A minibinder for a HIRAN domain-containing protein

The target was a HIRAN domain-containing protein from Streptosporangiaceae, possibly just one domain of it. The site was a largely nonpolar stretch of strands and the loops bordering them. Every structure and binding effect described here was predicted by computer, not measured.

Target sequence: MHVEYSAVKLRGAKYQGDLARYVKAGSEVELVREPDNPYDSDAVRVLAVVPSQGEIPVSIGYLAKGAASRVARDMDAGRTFRGVFVGGGVDATPYVVVLAAGEGEDLKLTRLKHR

Starting binder, 75 residues: SSEIKKKLAKMFAKFEKELKKKGASEAWIEAFYGVKNFLTELFKEEGDKEEAYEFIKNIMEEVVELILEEAEESQ

Folding the sequences together gives this model.
Amino acid sequence: MHVEYSAVKLRGAKYQGDLARYVKAGSEVELVREPDNPYDSDAVRVLAVVPSQGEIPVSIGYLAKGAASRVARDMDAGRTFRGVFVGGGVDATPYVVVLAAGEGEDLKLTRLKHR
Amino acid sequence: SSEIKKKLAKMFAKFEKELKKKGASEAWIEAFYGVKNFLTELFKEEGDKEEAYEFIKNIMEEVVELILEEAEESQ
Repeated sequence: MHVEYSAVKLRGAKYQGDLARYVKAGSEVELVREPDNPYDSDAVRVLAVVPSQGEIPVSIGYLAKGAASRVARDMDAGRTFRGVFVGGGVDATPYVVVLAAGEGEDLKLTRLKHR
Repeated sequence: SSEIKKKLAKMFAKFEKELKKKGASEAWIEAFYGVKNFLTELFKEEGDKEEAYEFIKNIMEEVVELILEEAEESQ
């Protein structure tokens, strides 16, 4: 089974109150397509649990434009993605590692069929 | 199998040593552990398969490269 991945910078974090600074490294984030975004039809919003904001994930930014186009296209085609927050502290640019199963495969089938 | 688990353990130890040798901050070392733990949990049922090993290895290589690049560019 082939699984793709990419480390993607987070954009627009400062317009989300810099909440990304408080996300625990290694926590899973939610990737949400915003095809109706008036400024970027390829927008992929990133949601994370921030303890001071409660237990419901809140917006911490968007995937950087370069990576967002491919991810958005593949998400619209039905490909499953998961995201993991990778941050380096308050002064570092936050990243998200975007994980995708191989084409035509479901990411929850991370149990590999080649036994 | 214990062989794949041994390969994973050696790989994580090698990456951790490289990060520390190259001066990665404590925050970036924490990020490394965070991704390691996430992937280990994600593949806990399949962690003894060669394909899972290759997947985890490829991701961790990218994370290590990202951390080292950020360490050189950050002050």

At the outset, the binder's second helix set W28 against the target's G87, G88 and A92, and F38 against its E28 and V84. The third helix ran across the target's V3, Y5, L99 and Y95. All swaps were made in the binder, each time on the best design so far, which also served as the comparison.

Step 1. A31N, G34T and E62Y together came out far behind in the prediction. No reliable pose emerged. Previously, A31 and G34 had grazed the target around A25, while E62 had rested on the target's Y5 and hydrogen-bonded to its A7 backbone. All three side chains grew, so crowding was plausible, but none could be singled out.

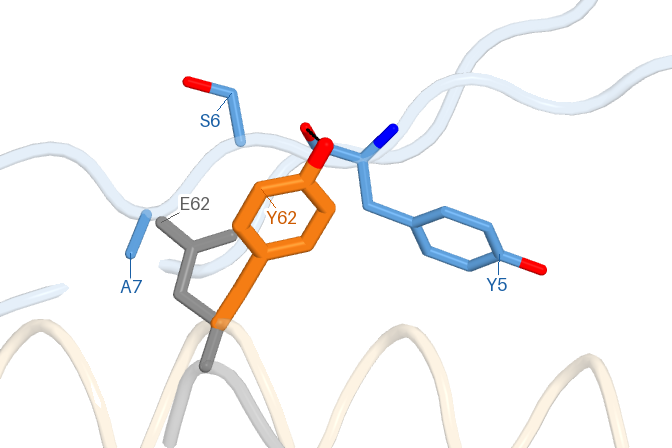
E62Y beside the target's Y5, S6 and A7, with the old side chain gray, the new one orange and target residues blue. Dashes in these pictures mark polar contacts in a single prediction; a bond that most other predictions lack is treated as absent in the text.

Step 2. I59V was expected to enhance affinity, and was kept. Isoleucine, in the third helix, had touched the target's Y5 and L99, whereas valine touched only Y5. Losing a contact hardly explained a gain, though the smaller side chain may have let the helix settle more comfortably.

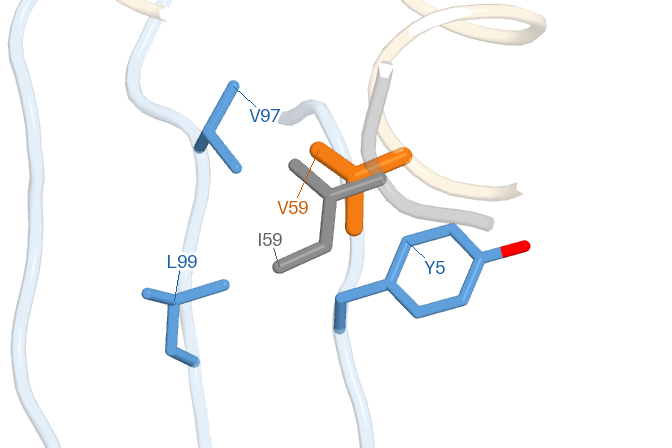
I59V with the target's Y5, V97 and L99.

Step 3. With E62R, the predicted effect was strongly negative, and the binder could not be placed with confidence. Glutamate had hydrogen-bonded to the backbone of the target's A7. Arginine, longer and oppositely charged, could not accept such a bond, and probably suited this strand poorly.

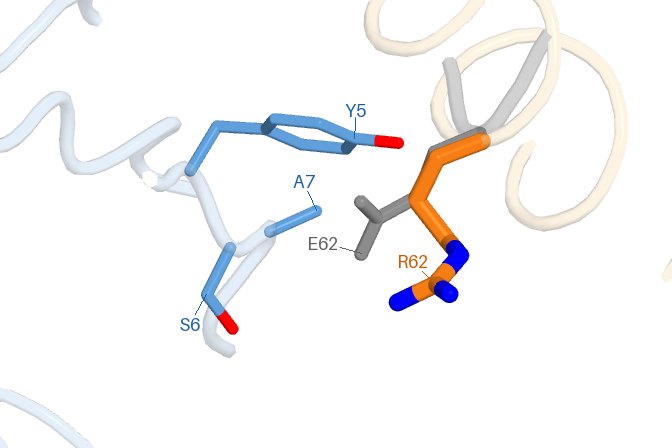
E62R with the target's Y5, S6 and A7.

Step 4. W28S with N58L was expected to reduce affinity sharply, and gave no dependable pose. W28 had covered the target's G87, G88 and A92, and N58 had leaned on its Y5. Glycines leave backbone exposed for a flat ring to lie on, a role serine could hardly fill, although either swap might have been responsible.

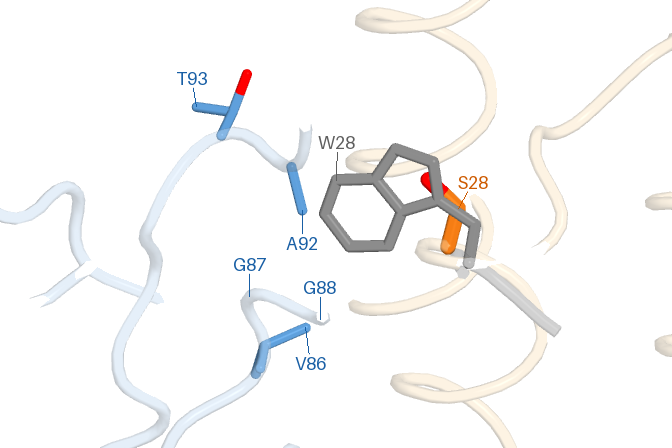
W28S with the target's V86, G87, G88, A92 and T93.

Step 5. On making F38Y, L39F and E62D, the modelled interface improved, and all three were carried forward. The pose shifted. Y38 kept contact with the target's E28 and V84, gave up L99, and added G26 and a hydrogen bond to E28. F39 rested firmly on the target's L99, which leucine had only brushed. The shorter D62 traded the bond to the target's A7 for one to Y5. The credit could not be divided among them.

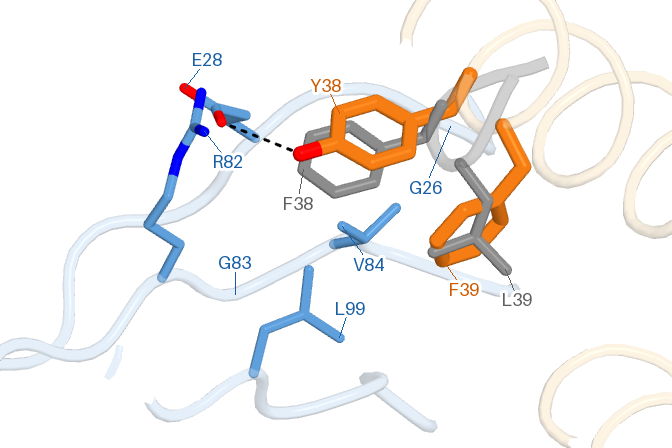
F38Y and L39F with the target's G26, E28, V84 and L99.

Step 6. F55M came out about level in the prediction, so phenylalanine stayed. Its ring, in the third helix, had lain against the target's V3, Y5, L99 and L109. Methionine merely skimmed V3, and the binder's D62 lost its bond to Y5. The contacts did not explain why this cost so little.

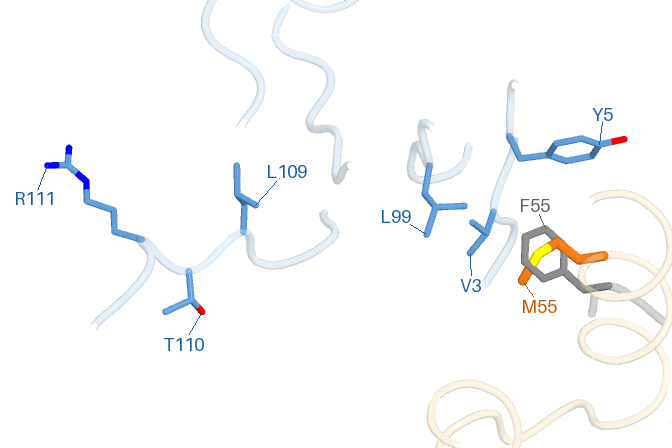
F55M with the target's V3, Y5, L99 and L109.

Step 7. Y38N and F55V fell far behind in the prediction, without a credible pose. Both removed aromatic rings, one from beside the target's G26, E28 and V84, the other from the patch around its V3 and L99. Giving up both at once may have left too little nonpolar contact.

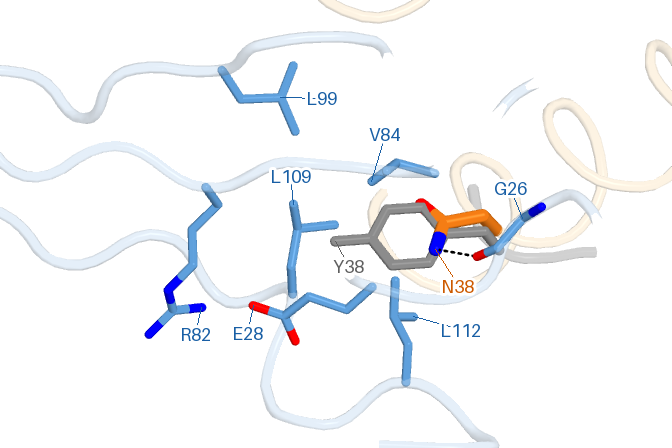
Y38N with the target's G26, E28, R82 and V84.

Step 8. For L42N and A52L, the predicted effect was negative. L42, in the second helix, had rested on the target's L109, but polar asparagine only grazed R82. Position 52 lost its faint touch on L109 too. The pose moved, and new contacts, including a bond from the binder's Y38 to the target's R82, apparently did not make up for the losses.

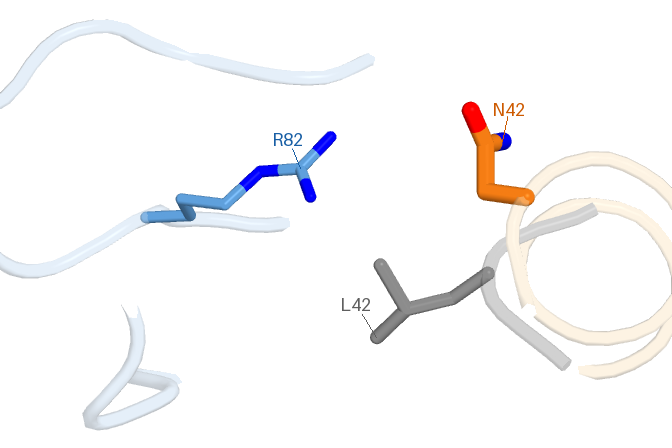
L42N near the target's R82, with the old binder laid onto the new pose.

Step 9. With Y38H, F39V and E46I, the modelled interface deteriorated severely, leaving no trustworthy pose. Y38 had bonded to the target's E28, F39 had covered its L99, and E46, in a loop, had met its L109. Shrinking two adjacent aromatics may have hollowed out the interface, but no swap was isolated.

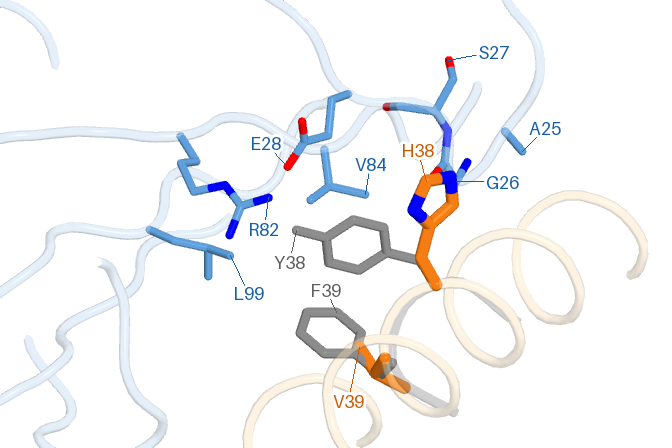
Y38H and F39V with the target's G26, E28, V84 and L99, the variant laid onto the earlier design's pose.

Step 10. A31W alone was expected to reduce affinity greatly, and its placement was uncertain. Alanine had sat just within reach of the target's A25, V86 and G87. That light touch probably marked a gap too narrow for tryptophan.

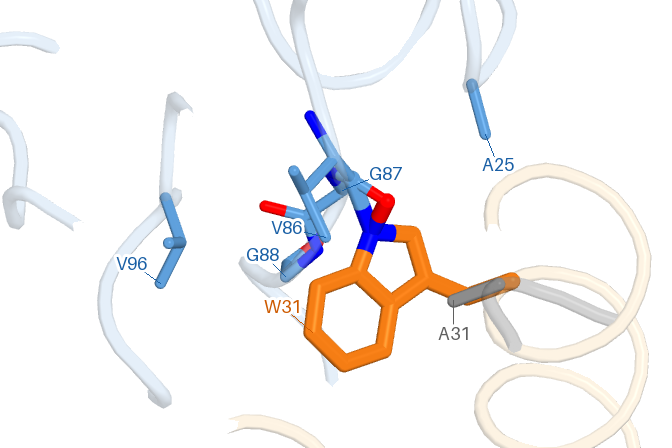
A31W with the target's A25, V86, G87 and G88.

Step 11. E51M, V59D and V63T came out far behind in the prediction, again with no convincing pose. In the third helix, E51 had met the target's T110, V59 its Y5 and V97, and V63, lightly, its V86 and V97. Burying aspartate against nonpolar side chains was a likely cost, though it was not tested separately.

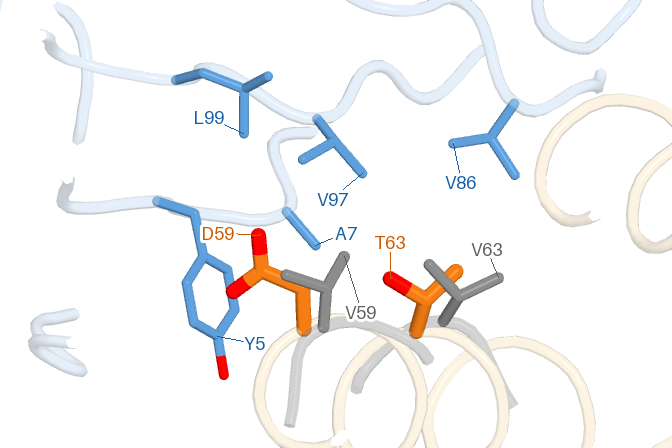
V59D and V63T with the target's Y5, V86 and V97, the variant laid onto the earlier design's pose.

Step 12. For G34R with Y38A, the predicted effect was positive, and both were kept. R34 lay against the target's A25, which glycine had only grazed, despite coming near the like-charged K24. A38 retained only the target's G26, giving up V84 and the bond to E28. Meanwhile the binder's W28 gained the target's V86 and A92, and its V35 gained A25. Removing the ring perhaps let the second helix seat more closely.

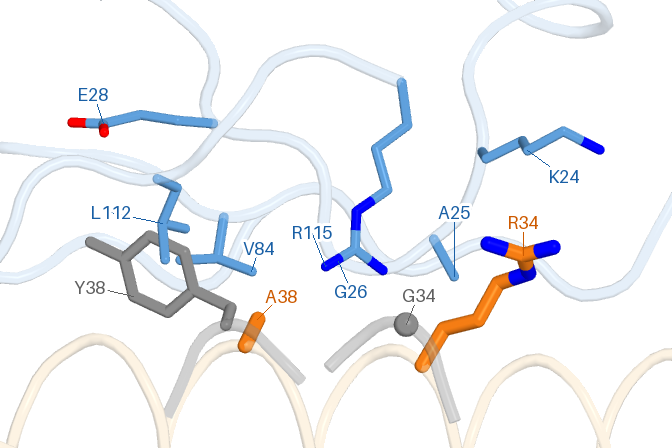
Y38A and G34R with the target's K24, A25, G26, E28 and V84.

Step 13. After F39L and F43Y, the modelled interface deteriorated badly. F39 had spanned the target's V84, V97 and L99, while leucine held no lasting contact. F43 had pressed on the target's V3 and L109, which tyrosine only brushed, along with M1. This nonpolar surface seemed to favor plain phenylalanine, though the two losses could not be separated.

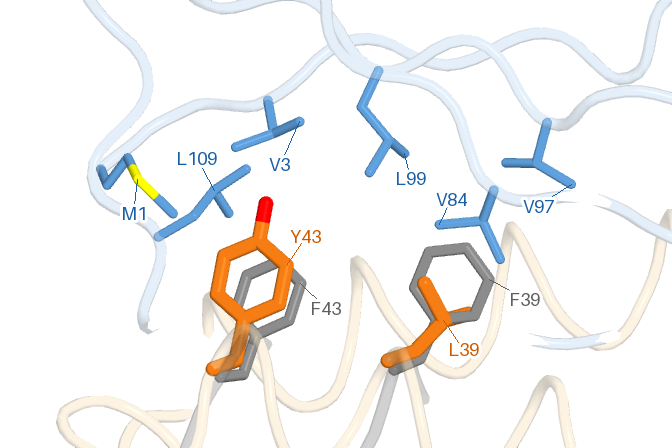
F43Y and F39L with the target's V3, V84, V97, L99 and L109.

Step 14. A31D, A38Y and E45K were expected to reduce affinity substantially. In a shifted pose, D31 met the target's A25, Y38 reached its V84, and K45 lost the light touch on its T110. The binder's W28, V35 and F39 each lost a contact, suggesting that the second helix had been displaced.

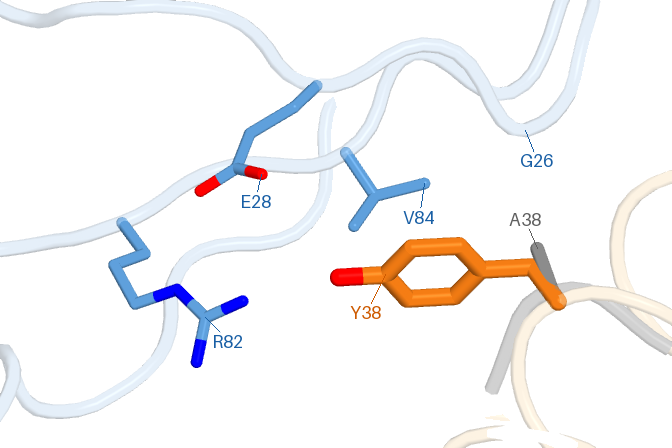
A38Y with the target's G26, E28, R82 and V84, the old binder laid onto the new pose.

Step 15. E45K by itself also came out far behind in the prediction. Either side chain at this loop position only skimmed the target's T110, and the binder's distant E70 lost its bond to the target's T93 backbone. Local contacts did not account for so large a drop, although lysine may have been unwelcome near the target's positively charged R111.

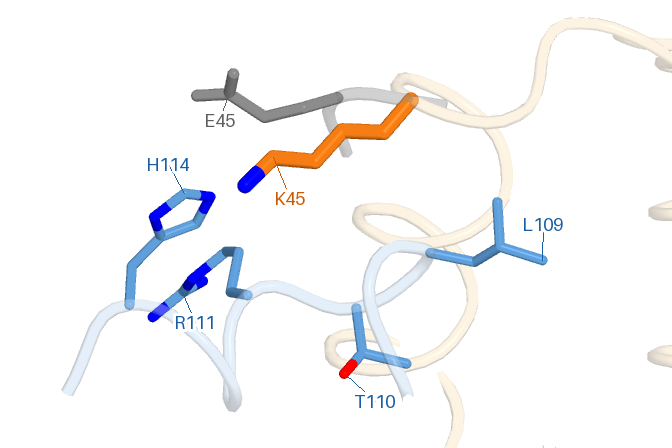
E45K with the target's L109, T110, R111 and H114.

Step 16. With A38Y alone, the predicted effect was negative. Tyrosine added contacts with the target's E28, V84 and L112, including the bond to E28. Yet the binder's W28 lost the target's A92, V35 lost A25, and E70 lost the T93 backbone. With R34 present, alanine was thus the better choice, probably because the ring gained locally at the expense of the wider fit.

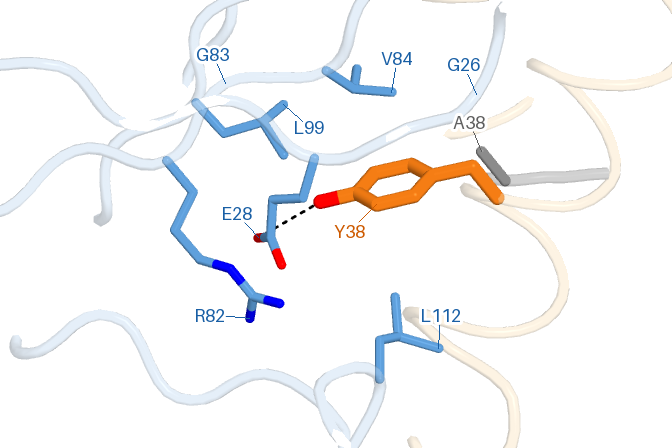
A38Y with the target's G26, E28, V84 and L112.

Step 17. Under I4V, K22N and A31D, the modelled interface deteriorated drastically, and no firm pose was found. I4 and K22, in the first helix, had made no regular contact with the target, whereas A31 had bordered its A25, G87 and G88. Suspicion fell on the aspartate, but effects on the binder's own fold remained possible.

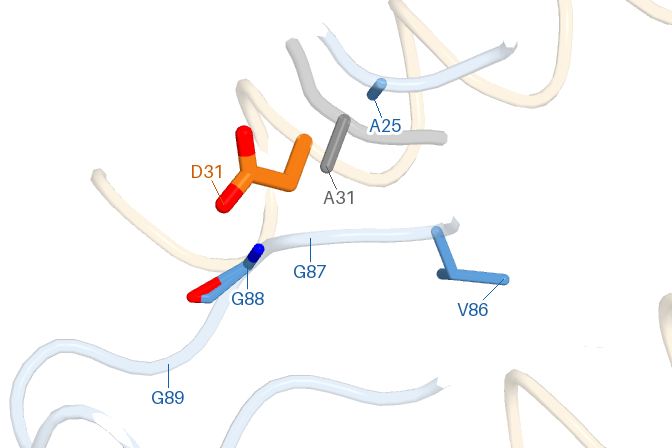
A31D with the target's A25, V86, G87 and G88.

Step 18. A38Y with E46Q came out behind in the prediction. Tyrosine met the target's V84 instead of G26, and glutamine lost a faint contact with its M1. The binder's W28 and V35 suffered the same losses as in step 16, and E41 left the target's L112, again suggesting that the ring disturbed the helix.

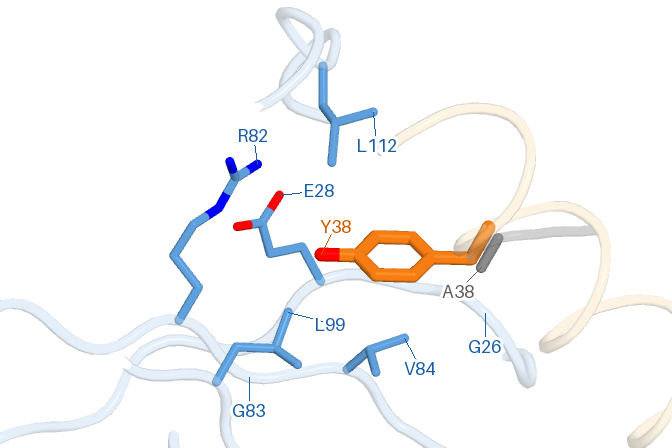
A38Y with the target's G26, E28, V84 and L112.

Step 19. A31D on its own was expected to reduce affinity heavily, and yielded no reliable pose. In alanine's place beside the target's A25, G87 and G88, aspartate presumably brought both bulk and a charge with no partner. Every larger residue tried here, alone or in company, had accompanied a large predicted loss.

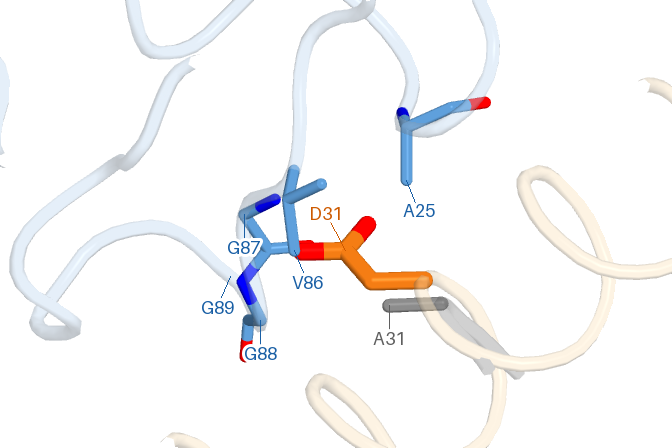
A31D with the target's A25, G87 and G88, the variant laid onto the earlier design's pose.

The best design overall was the one from step 12, carrying G34R, F38A, L39F, I59V and E62D relative to the start. It came out far ahead of the starting binder in the prediction, with a confidently modelled interface.

Final binder: SSEIKKKLAKMFAKFEKELKKKGASEAWIEAFYRVKNAFTELFKEEGDKEEAYEFIKNVMEDVVELILEEAEESQ

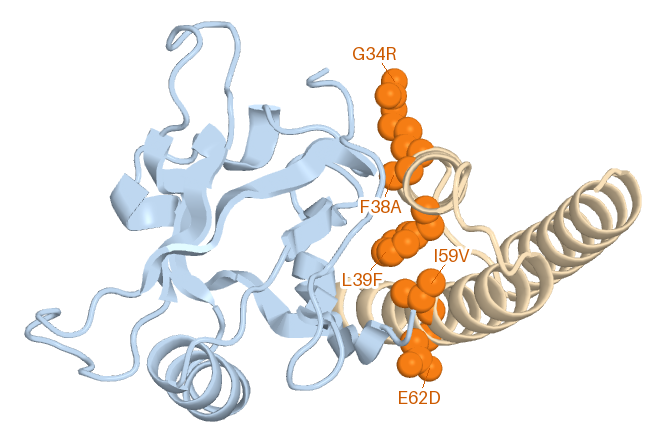
The whole final complex, with the target pale blue, the binder pale orange and the side chains that differ from the start as orange spheres.

So what did this target want? The predictions favored a nonpolar core, with the binder's F39 over the target's V84, V97 and L99, its L42 and F43 against L109, and a compact V59 against Y5 and V97. The binder's F55 covered the target's V3, Y5 and L99, although methionine was tolerated. Along the second helix, they favored a broad W28 on the target's glycine-rich loop and small alanines at 31 and 38, with R34 and V35 resting on the target's A25. Polar groups anchored the edges, with the binder's N58 and acidic D62 at the target's Y5, E70 at T93, and the backbone of E41 and L42 at T110. Several of these preferences rested only on combined swaps or modelled contacts.

The clearest things to avoid, according to the predictions, were bulk or negative charge at binder position 31, arginine at 62, lysine at 45, and tyrosine at 38 once R34 was present. Combinations that put polar side chains into the core also fared poorly. Overall, the predictions favored close seating of the whole binder over extra contacts at any one position.